# An antibody Fv against a BON domain-containing protein

The target, from a BON domain-containing protein of Actinacidiphila glaucinigra: MTADDYSIERLRRRLADDEVAELGVRVEKRGGAMVLSGSVPDAPALDAIVRIAEDEAGSTPVVCDLRITGAEAPDHAEELP

The starting antibody Fv: VH: QVQLVQSGAEVKKPGASVKVSCKASGYDITTFGINWMRQAPGQGLEWMGWIPRDPSNPTYADKFQGRVTFTLDTSISTAYMELSRLRSDDTAVYYCARGLSRKLLVFDDKWGQGTLVTVSS VL: DVVMTQSPLSLPVTLGQPASISCRSSQSVLYSNGVTFLHWYLQKPGQSPQLLIYLVSFRAWGVPDRFSGSGSGTDFTLKISRVEAEDVGVYYCMQTLQYPYTFGQGTKLEIK

Modelled complex:
């Protein structure tokens, strides 16, 4: 298990402890970057989750693919084959 | 819905200054940094610099250093780009965009609609 | 500055046929953490640029799977498996590793 794997799992736990962050937020690694995807309830939640992820990521880039629930049409932005 | 809405087109004389606004809605402007680009008529894109979200210390491309200033007014969720000592070759559409740094990339990368600045005598 | 060079600069394509655009950087855009900071944008006629591909090969939200990106080192490619009318516009590669961030010259894709 690499240091990056520990960072991702720690981030997942930290997000799970925040009731706002539990709503459909996924964390994964793409091309060496940490990708956040899914939905958050509002703009303050978006800001909080992005700041937590940056903090846990260290020097690893964070890609934000989060959407605010009810602010846009439902979608999934993800790597396609 | 996330939007970056820019101020309207401007016509300026050489030697004047222009200040373009970029208002963020649907998110907190301080969540991501703001980049400024421009595009002269019929030409490609040129990066002018950016203002990071935290700390708010702008980086300017060398070409614009000394003539451009980026600022944020977080109370109205608005970024500004001011370009001074305008010349005719500053005629361009100016764009704001969020989230283009090495540290924080926004997947749903939103650019403003662009602001045409025309510099003519 | 990192110079980004695109080829071709003009790309007429028959509707439904594949298209391929090359982008070469004057120096590596791979950072020490293993991330390659190379992106692709499309500017449709009369519109602001929109992100297509980030970090070489990952499609941005809403981008059809007929778009793909690849490459490494200094050589990168954007491919469209079947060109549609909505794909018309100017394609730019961009590096965000070093200041100033730089774009390629653009590739104008047209339907012939």

Antibody residues carry the prefix H: for the heavy chain or L: for the light chain, and target residues have no prefix. Numbering runs sequentially along each chain and follows no antibody scheme. All structures and binding outcomes here come from computation, and none has been measured.

The site has three parts. A target strand, Val62 to Asp65, pairs with CDR-H3 through backbone hydrogen bonds. A helix bearing Asp47, Val50, Arg51 and Glu54 faces the heavy-chain loops. The light chain covers Arg30, the loop residues Gly31, Gly32 and Pro61, and reaches Val63 and Arg67. Each variant is built on the best design so far, called the reference, and compared with it.

1. H:F107T is predicted to boost binding. In CDR-H3, H:Phe107 lies against Val63 and Asp65 while its backbone pairs with Cys64. Threonine gives up Val63, keeps the other contacts and adds a hydrogen bond to Asp65. A small hydroxyl-bearing side chain probably suits this carboxylate better than an aromatic ring does. The variant becomes the reference.

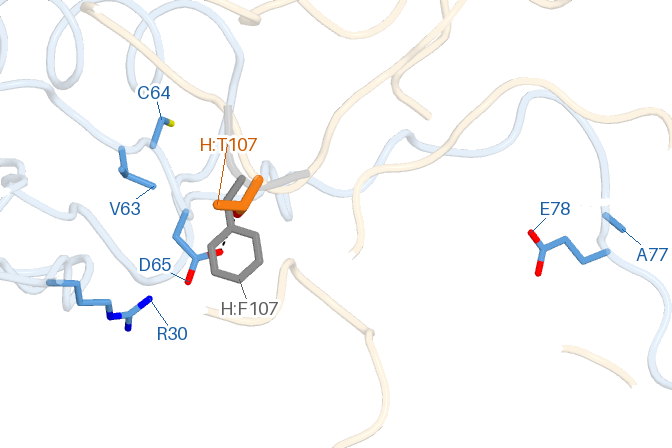
H:F107T beside Val63, Cys64 and Asp65, with the old side chain in gray, the new one in orange and target residues in blue. These views use one predicted model apiece and draw its polar contacts as dashes; the text goes by what most predictions agree on, which may be fewer bonds.

2. With L:W61Y, predicted binding stays about the same. The CDR-L2 tryptophan rests against Arg67, and tyrosine does likewise. Aromatic faces are common partners for arginine, and either ring appears adequate here. The reference keeps tryptophan.

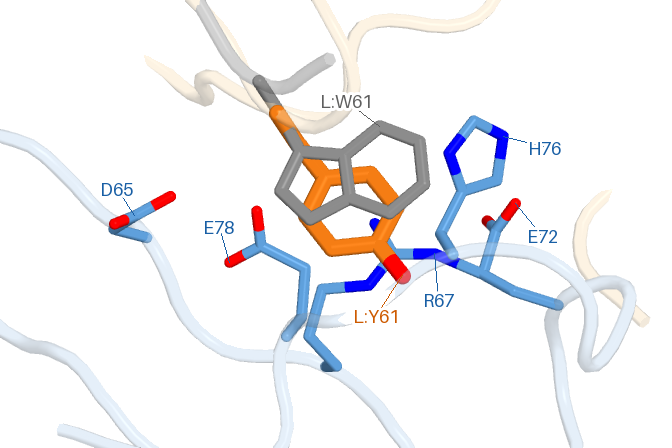
L:W61Y with Arg67 and the surrounding Asp65, Glu72, His76 and Glu78.

3. The pair H:G26A + H:L104I makes little difference to predicted binding. Position H:26, in CDR-H1, only grazes Ala43 and Ile68 as either glycine or alanine. In CDR-H3, H:Leu104 reaches Val50 and Glu54 on the helix and Val62 on the strand, whereas isoleucine retains only Glu54. The thinner packing carries no evident cost, which the contacts do not explain. Neither swap is kept.

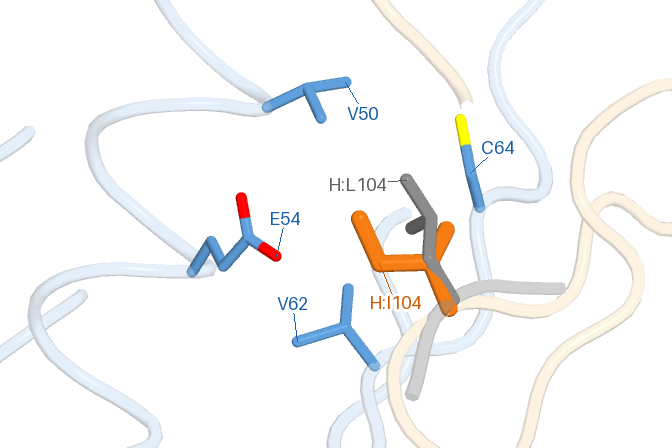
H:L104I among Val50, Glu54, Val62 and Cys64.

4. H:L105H + L:F58Y is predicted to diminish binding sharply. In the reference, the backbone of H:Leu105 bonds to both Val62 and Cys64, and L:Phe58 of CDR-L2 covers Arg30 and Gly31. The variant cannot be placed reliably on the target, so its contacts are unknown. A polar imidazole may be unwelcome in the middle of the strand pairing, or the added hydroxyl may crowd the light-chain contact, but the two effects cannot be separated. The reference stands.

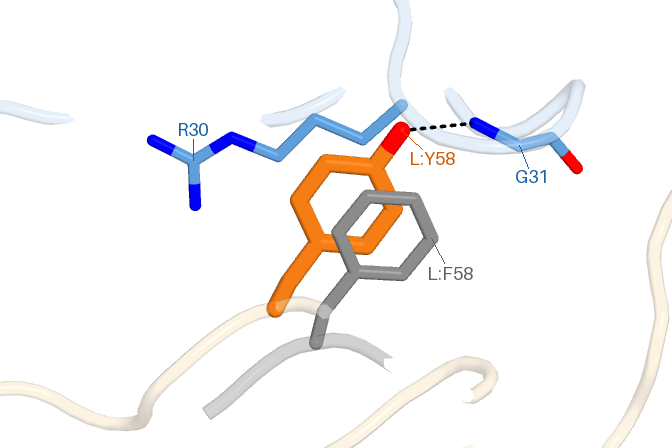
L:F58Y next to Arg30 and Gly31.

5. Diminished binding is predicted for H:Y27H + L:F58M. The CDR-H1 residue H:27 remains at the fringe, just brushing Ala43 and Ile68. Methionine at L:58 still meets Arg30 but no longer covers Gly31, and the framework residue L:Tyr54 loses its hydrogen bond to Arg30. The visible losses thus gather around the light-chain swap, although a cost from the histidine is not excluded. Both swaps are dropped.

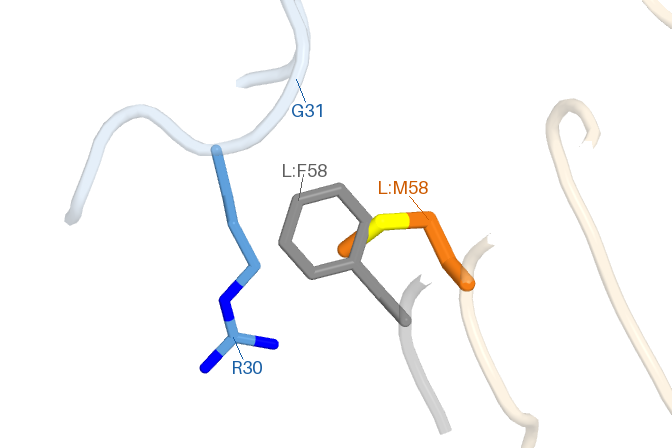
L:F58M next to Arg30 and Gly31.

6. H:K103R + L:F58L is predicted to diminish binding. Arginine in CDR-H3 reproduces the lysine's hydrogen bond to the Gly58 backbone and its main-chain pairing with Val62. Leucine at L:58 behaves as methionine does: it touches Arg30 but not Gly31, and the bond from L:Tyr54 to Arg30 disappears. The recurrence suggests that a flat phenyl ring both covers the glycine and helps position Arg30, though neither variant changes L:58 alone. The reference is unchanged.

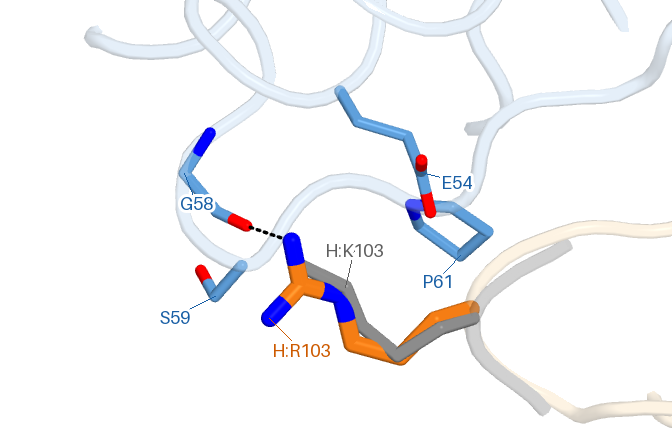
H:K103R near Glu54, Gly58, Ser59 and Pro61.

7. The single swap H:L104Y is expected to diminish binding. Tyrosine gains a hydrogen bond to Glu54 and still lies against Glu54 and Val62, but it loses Val50. Elsewhere, H:Phe32 parts from Leu46, and the salt bridge between H:Asp54 and Arg51 breaks. The larger ring probably disturbs how the heavy chain sits on the helix, at a price that one new hydrogen bond does not repay. Leucine stays.

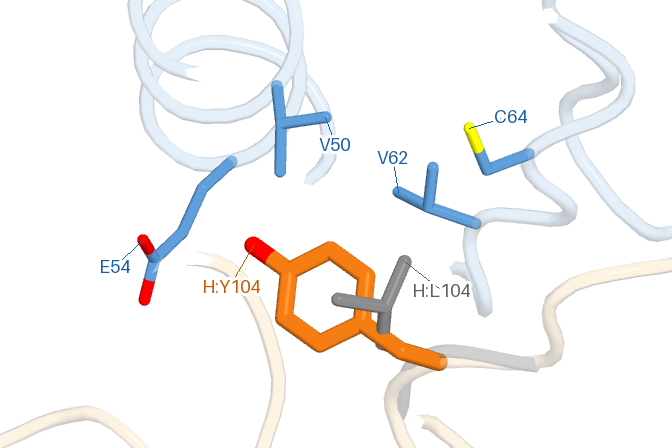
H:L104Y among Val50, Glu54, Val62 and Cys64.

8. For H:D108M, the prediction is greatly diminished binding. H:Asp108 of CDR-H3 forms a salt bridge with Arg67 in the reference, which neutral methionine cannot do. No dependable bound arrangement emerges for the variant. Since this is the only swap, the loss belongs to this position, and the missing charge pair is its likeliest cause. Aspartate is retained.

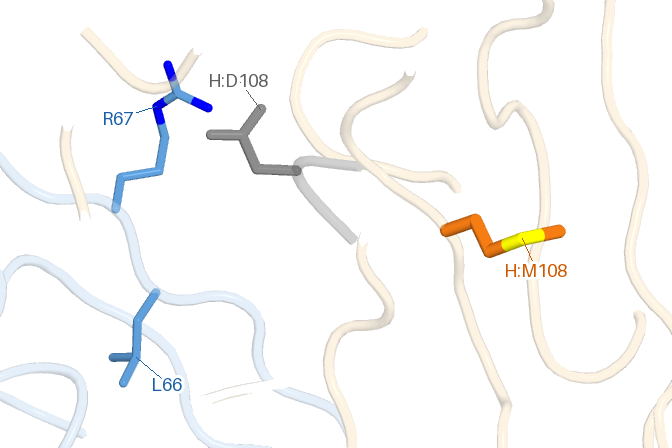
H:D108M, overlaid on the reference pose, with Leu66 and Arg67.

9. H:G26L + H:D108L is predicted to diminish binding. Leucine at H:26 finds Ala71, while leucine at H:108 forfeits the Arg67 salt bridge and has no stable partner. The antibody shifts on the target. H:Arg102 now meets Glu54 and H:Val106 meets Val63, but H:Lys103 loses its backbone pairing with Val62, and H:Leu104 leaves Val50 and Val62. This again suggests that a nonpolar residue is a poor substitute for H:Asp108, although it is unclear why the loss is milder than with methionine. Neither swap is carried forward.

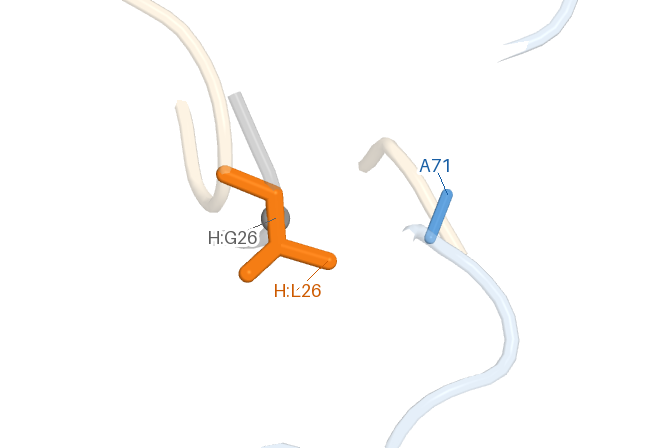
H:G26L with Ala71.

10. With H:F32E + H:R53F, binding is predicted to diminish steeply. H:Phe32 of CDR-H1 occupies a nonpolar patch formed by Leu46, Val50 and Cys64. H:Arg53 of CDR-H2 makes a salt bridge with Glu54 while lying against the like-charged Arg51. Neither replacement holds a lasting contact, and the bridge from H:Asp54 to Arg51 also goes, although H:Lys103 gains contact with Glu54. Offering a charge to a greasy patch and removing one from an ion pair could each do harm, and their shares are unknown. The reference stands.

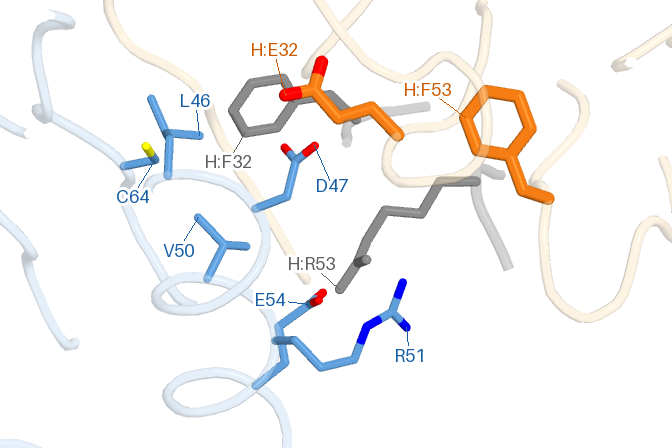
H:F32E + H:R53F with Leu46, Asp47, Val50, Arg51, Glu54 and Cys64.

11. H:D28F + H:L105I is predicted to boost binding. H:Asp28 of CDR-H1 scarcely reaches Ala43, whereas phenylalanine spreads over Ala43, Pro44 and Asp47. That swap also removes a negative charge that lies close to Asp47 in the starting design. Isoleucine at H:105 preserves both backbone bonds to Val62 and Cys64 and adds packing against Val63, and its β-branched shape generally suits an extended strand. Either swap could supply the gain. Both join H:F107T in the new reference.

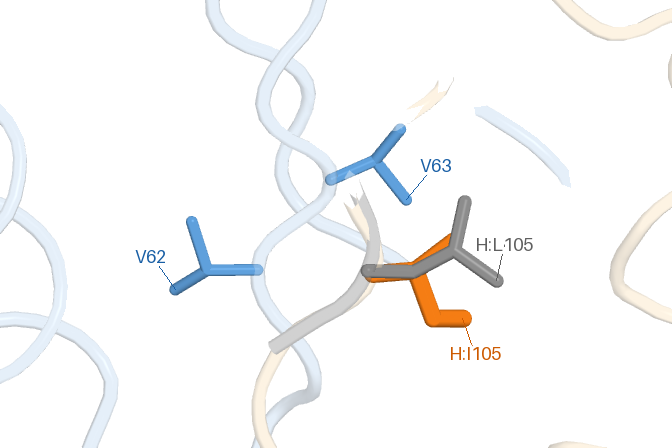
H:L105I alongside Val62 and Val63.

12. H:F28S leaves predicted binding essentially level. Serine loses the ring's contacts with Pro44 and Asp47 and only skims Ala43, so that packing appears dispensable. The preceding gain may therefore come from H:Ile105, from removal of the aspartate, or from both. Phenylalanine remains in the reference.

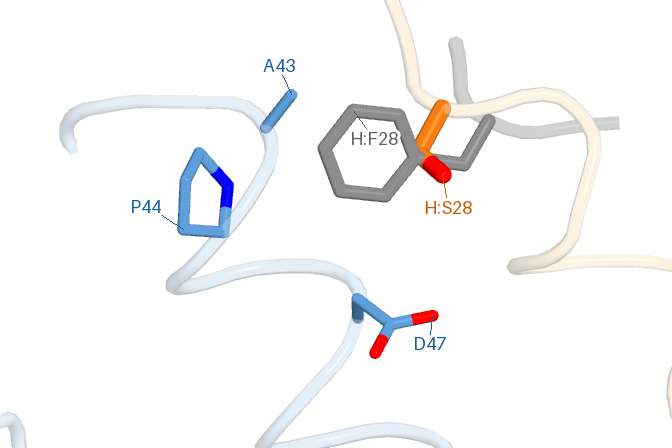
H:F28S facing Ala43, Pro44 and Asp47.

13. No appreciable change in binding is predicted for L:V35P. Proline takes over the CDR-L1 valine's contacts with Gly32 and Pro61, while H:Leu104 loses touch with Val50. Either compact nonpolar residue seems to fit against these target loops. Valine is kept.

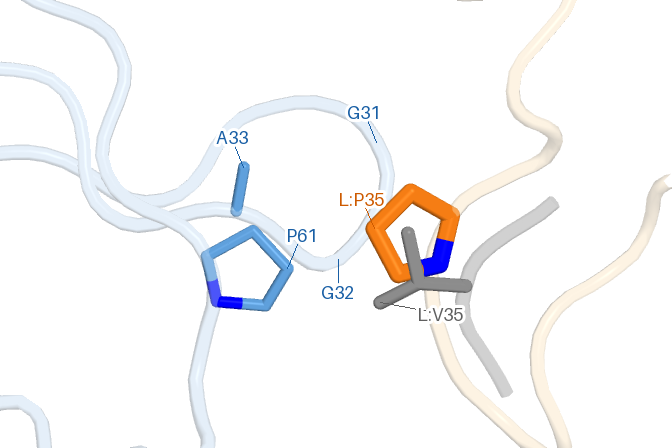
L:V35P beside Gly31, Gly32, Ala33 and Pro61.

14. H:V106Y is predicted to diminish binding. H:Val106 lies between two strand-pairing residues of CDR-H3 and makes only glancing contact with Cys64. Tyrosine presses against Cys64 and adds a hydrogen bond to the Leu66 backbone, so the contacts do not account for the loss. One possibility is that the bulky ring strains a stretch of loop that a small β-branched residue supports. The swap is not adopted.

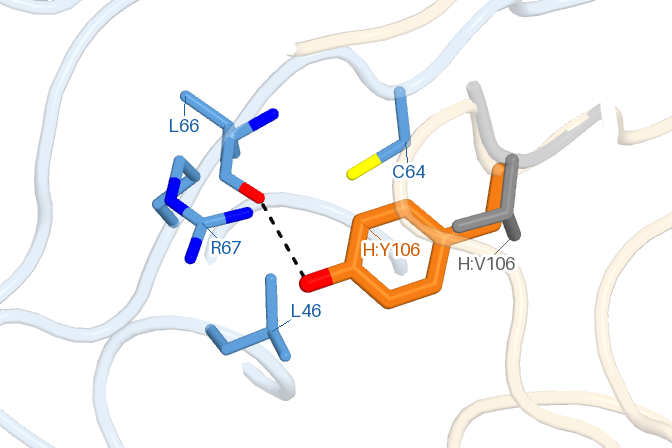
H:V106Y with Leu46, Cys64, Leu66 and Arg67.

15. Combining H:I105V + H:V106Y is expected to diminish binding. Valine at H:105 keeps the isoleucine's backbone bonds and its contact with Val63. Tyrosine again reaches Cys64 and the Leu66 backbone, and H:Leu104 loses Val50. Because the tyrosine is unfavorable by itself, it is the probable cause, and valine at H:105 does not rescue it. The reference is retained.

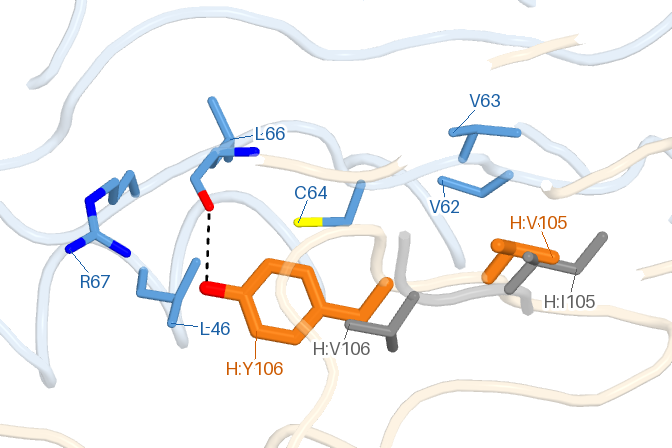
H:I105V + H:V106Y with Leu46, Val62, Val63, Cys64, Leu66 and Arg67.

The best design overall is variant 11, which carries H:D28F + H:L105I + H:F107T. Together these swaps are predicted to boost binding greatly over the start, and confidence in the modelled interface is moderate.

Its sequence: VH: QVQLVQSGAEVKKPGASVKVSCKASGYFITTFGINWMRQAPGQGLEWMGWIPRDPSNPTYADKFQGRVTFTLDTSISTAYMELSRLRSDDTAVYYCARGLSRKLIVTDDKWGQGTLVTVSS VL: DVVMTQSPLSLPVTLGQPASISCRSSQSVLYSNGVTFLHWYLQKPGQSPQLLIYLVSFRAWGVPDRFSGSGSGTDFTLKISRVEAEDVGVYYCMQTLQYPYTFGQGTKLEIK

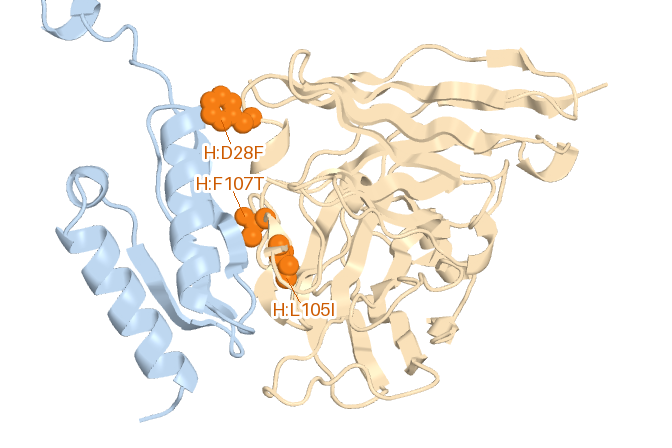
The whole final complex, with the target in pale blue, the antibody in pale orange and the side chains changed by H:D28F + H:L105I + H:F107T as orange spheres.

For this target, the predictions favor a CDR-H3 whose backbone pairs with Val62 and Cys64 through H:103, H:105 and H:107. The clearest side-chain gain is threonine at H:107, a small polar partner for Asp65. Aliphatic residues suit the intervening positions: leucine or isoleucine at H:104, isoleucine at H:105 and valine at H:106. Aspartate is preferred at H:108, probably for its charge, although its bridge to Arg67 is not among the final model's contacts.

On the helix, the favored design keeps H:Phe32 on the nonpolar patch, H:Thr31 hydrogen-bonded to Asp47 and H:Arg53 paired with Glu54. On the light chain, it keeps L:Phe58 and L:Tyr54 around Arg30. There is latitude at H:28 (phenylalanine or serine), L:35 (valine or proline) and L:61 (tryptophan or tyrosine).

The predictions disfavor tyrosine at H:104 or H:106, even though each adds a hydrogen bond, and a nonpolar residue at H:108. On the less certain evidence of paired swaps, they also argue against histidine at H:105, glutamate at H:32, phenylalanine at H:53 and replacing the phenyl ring at L:58.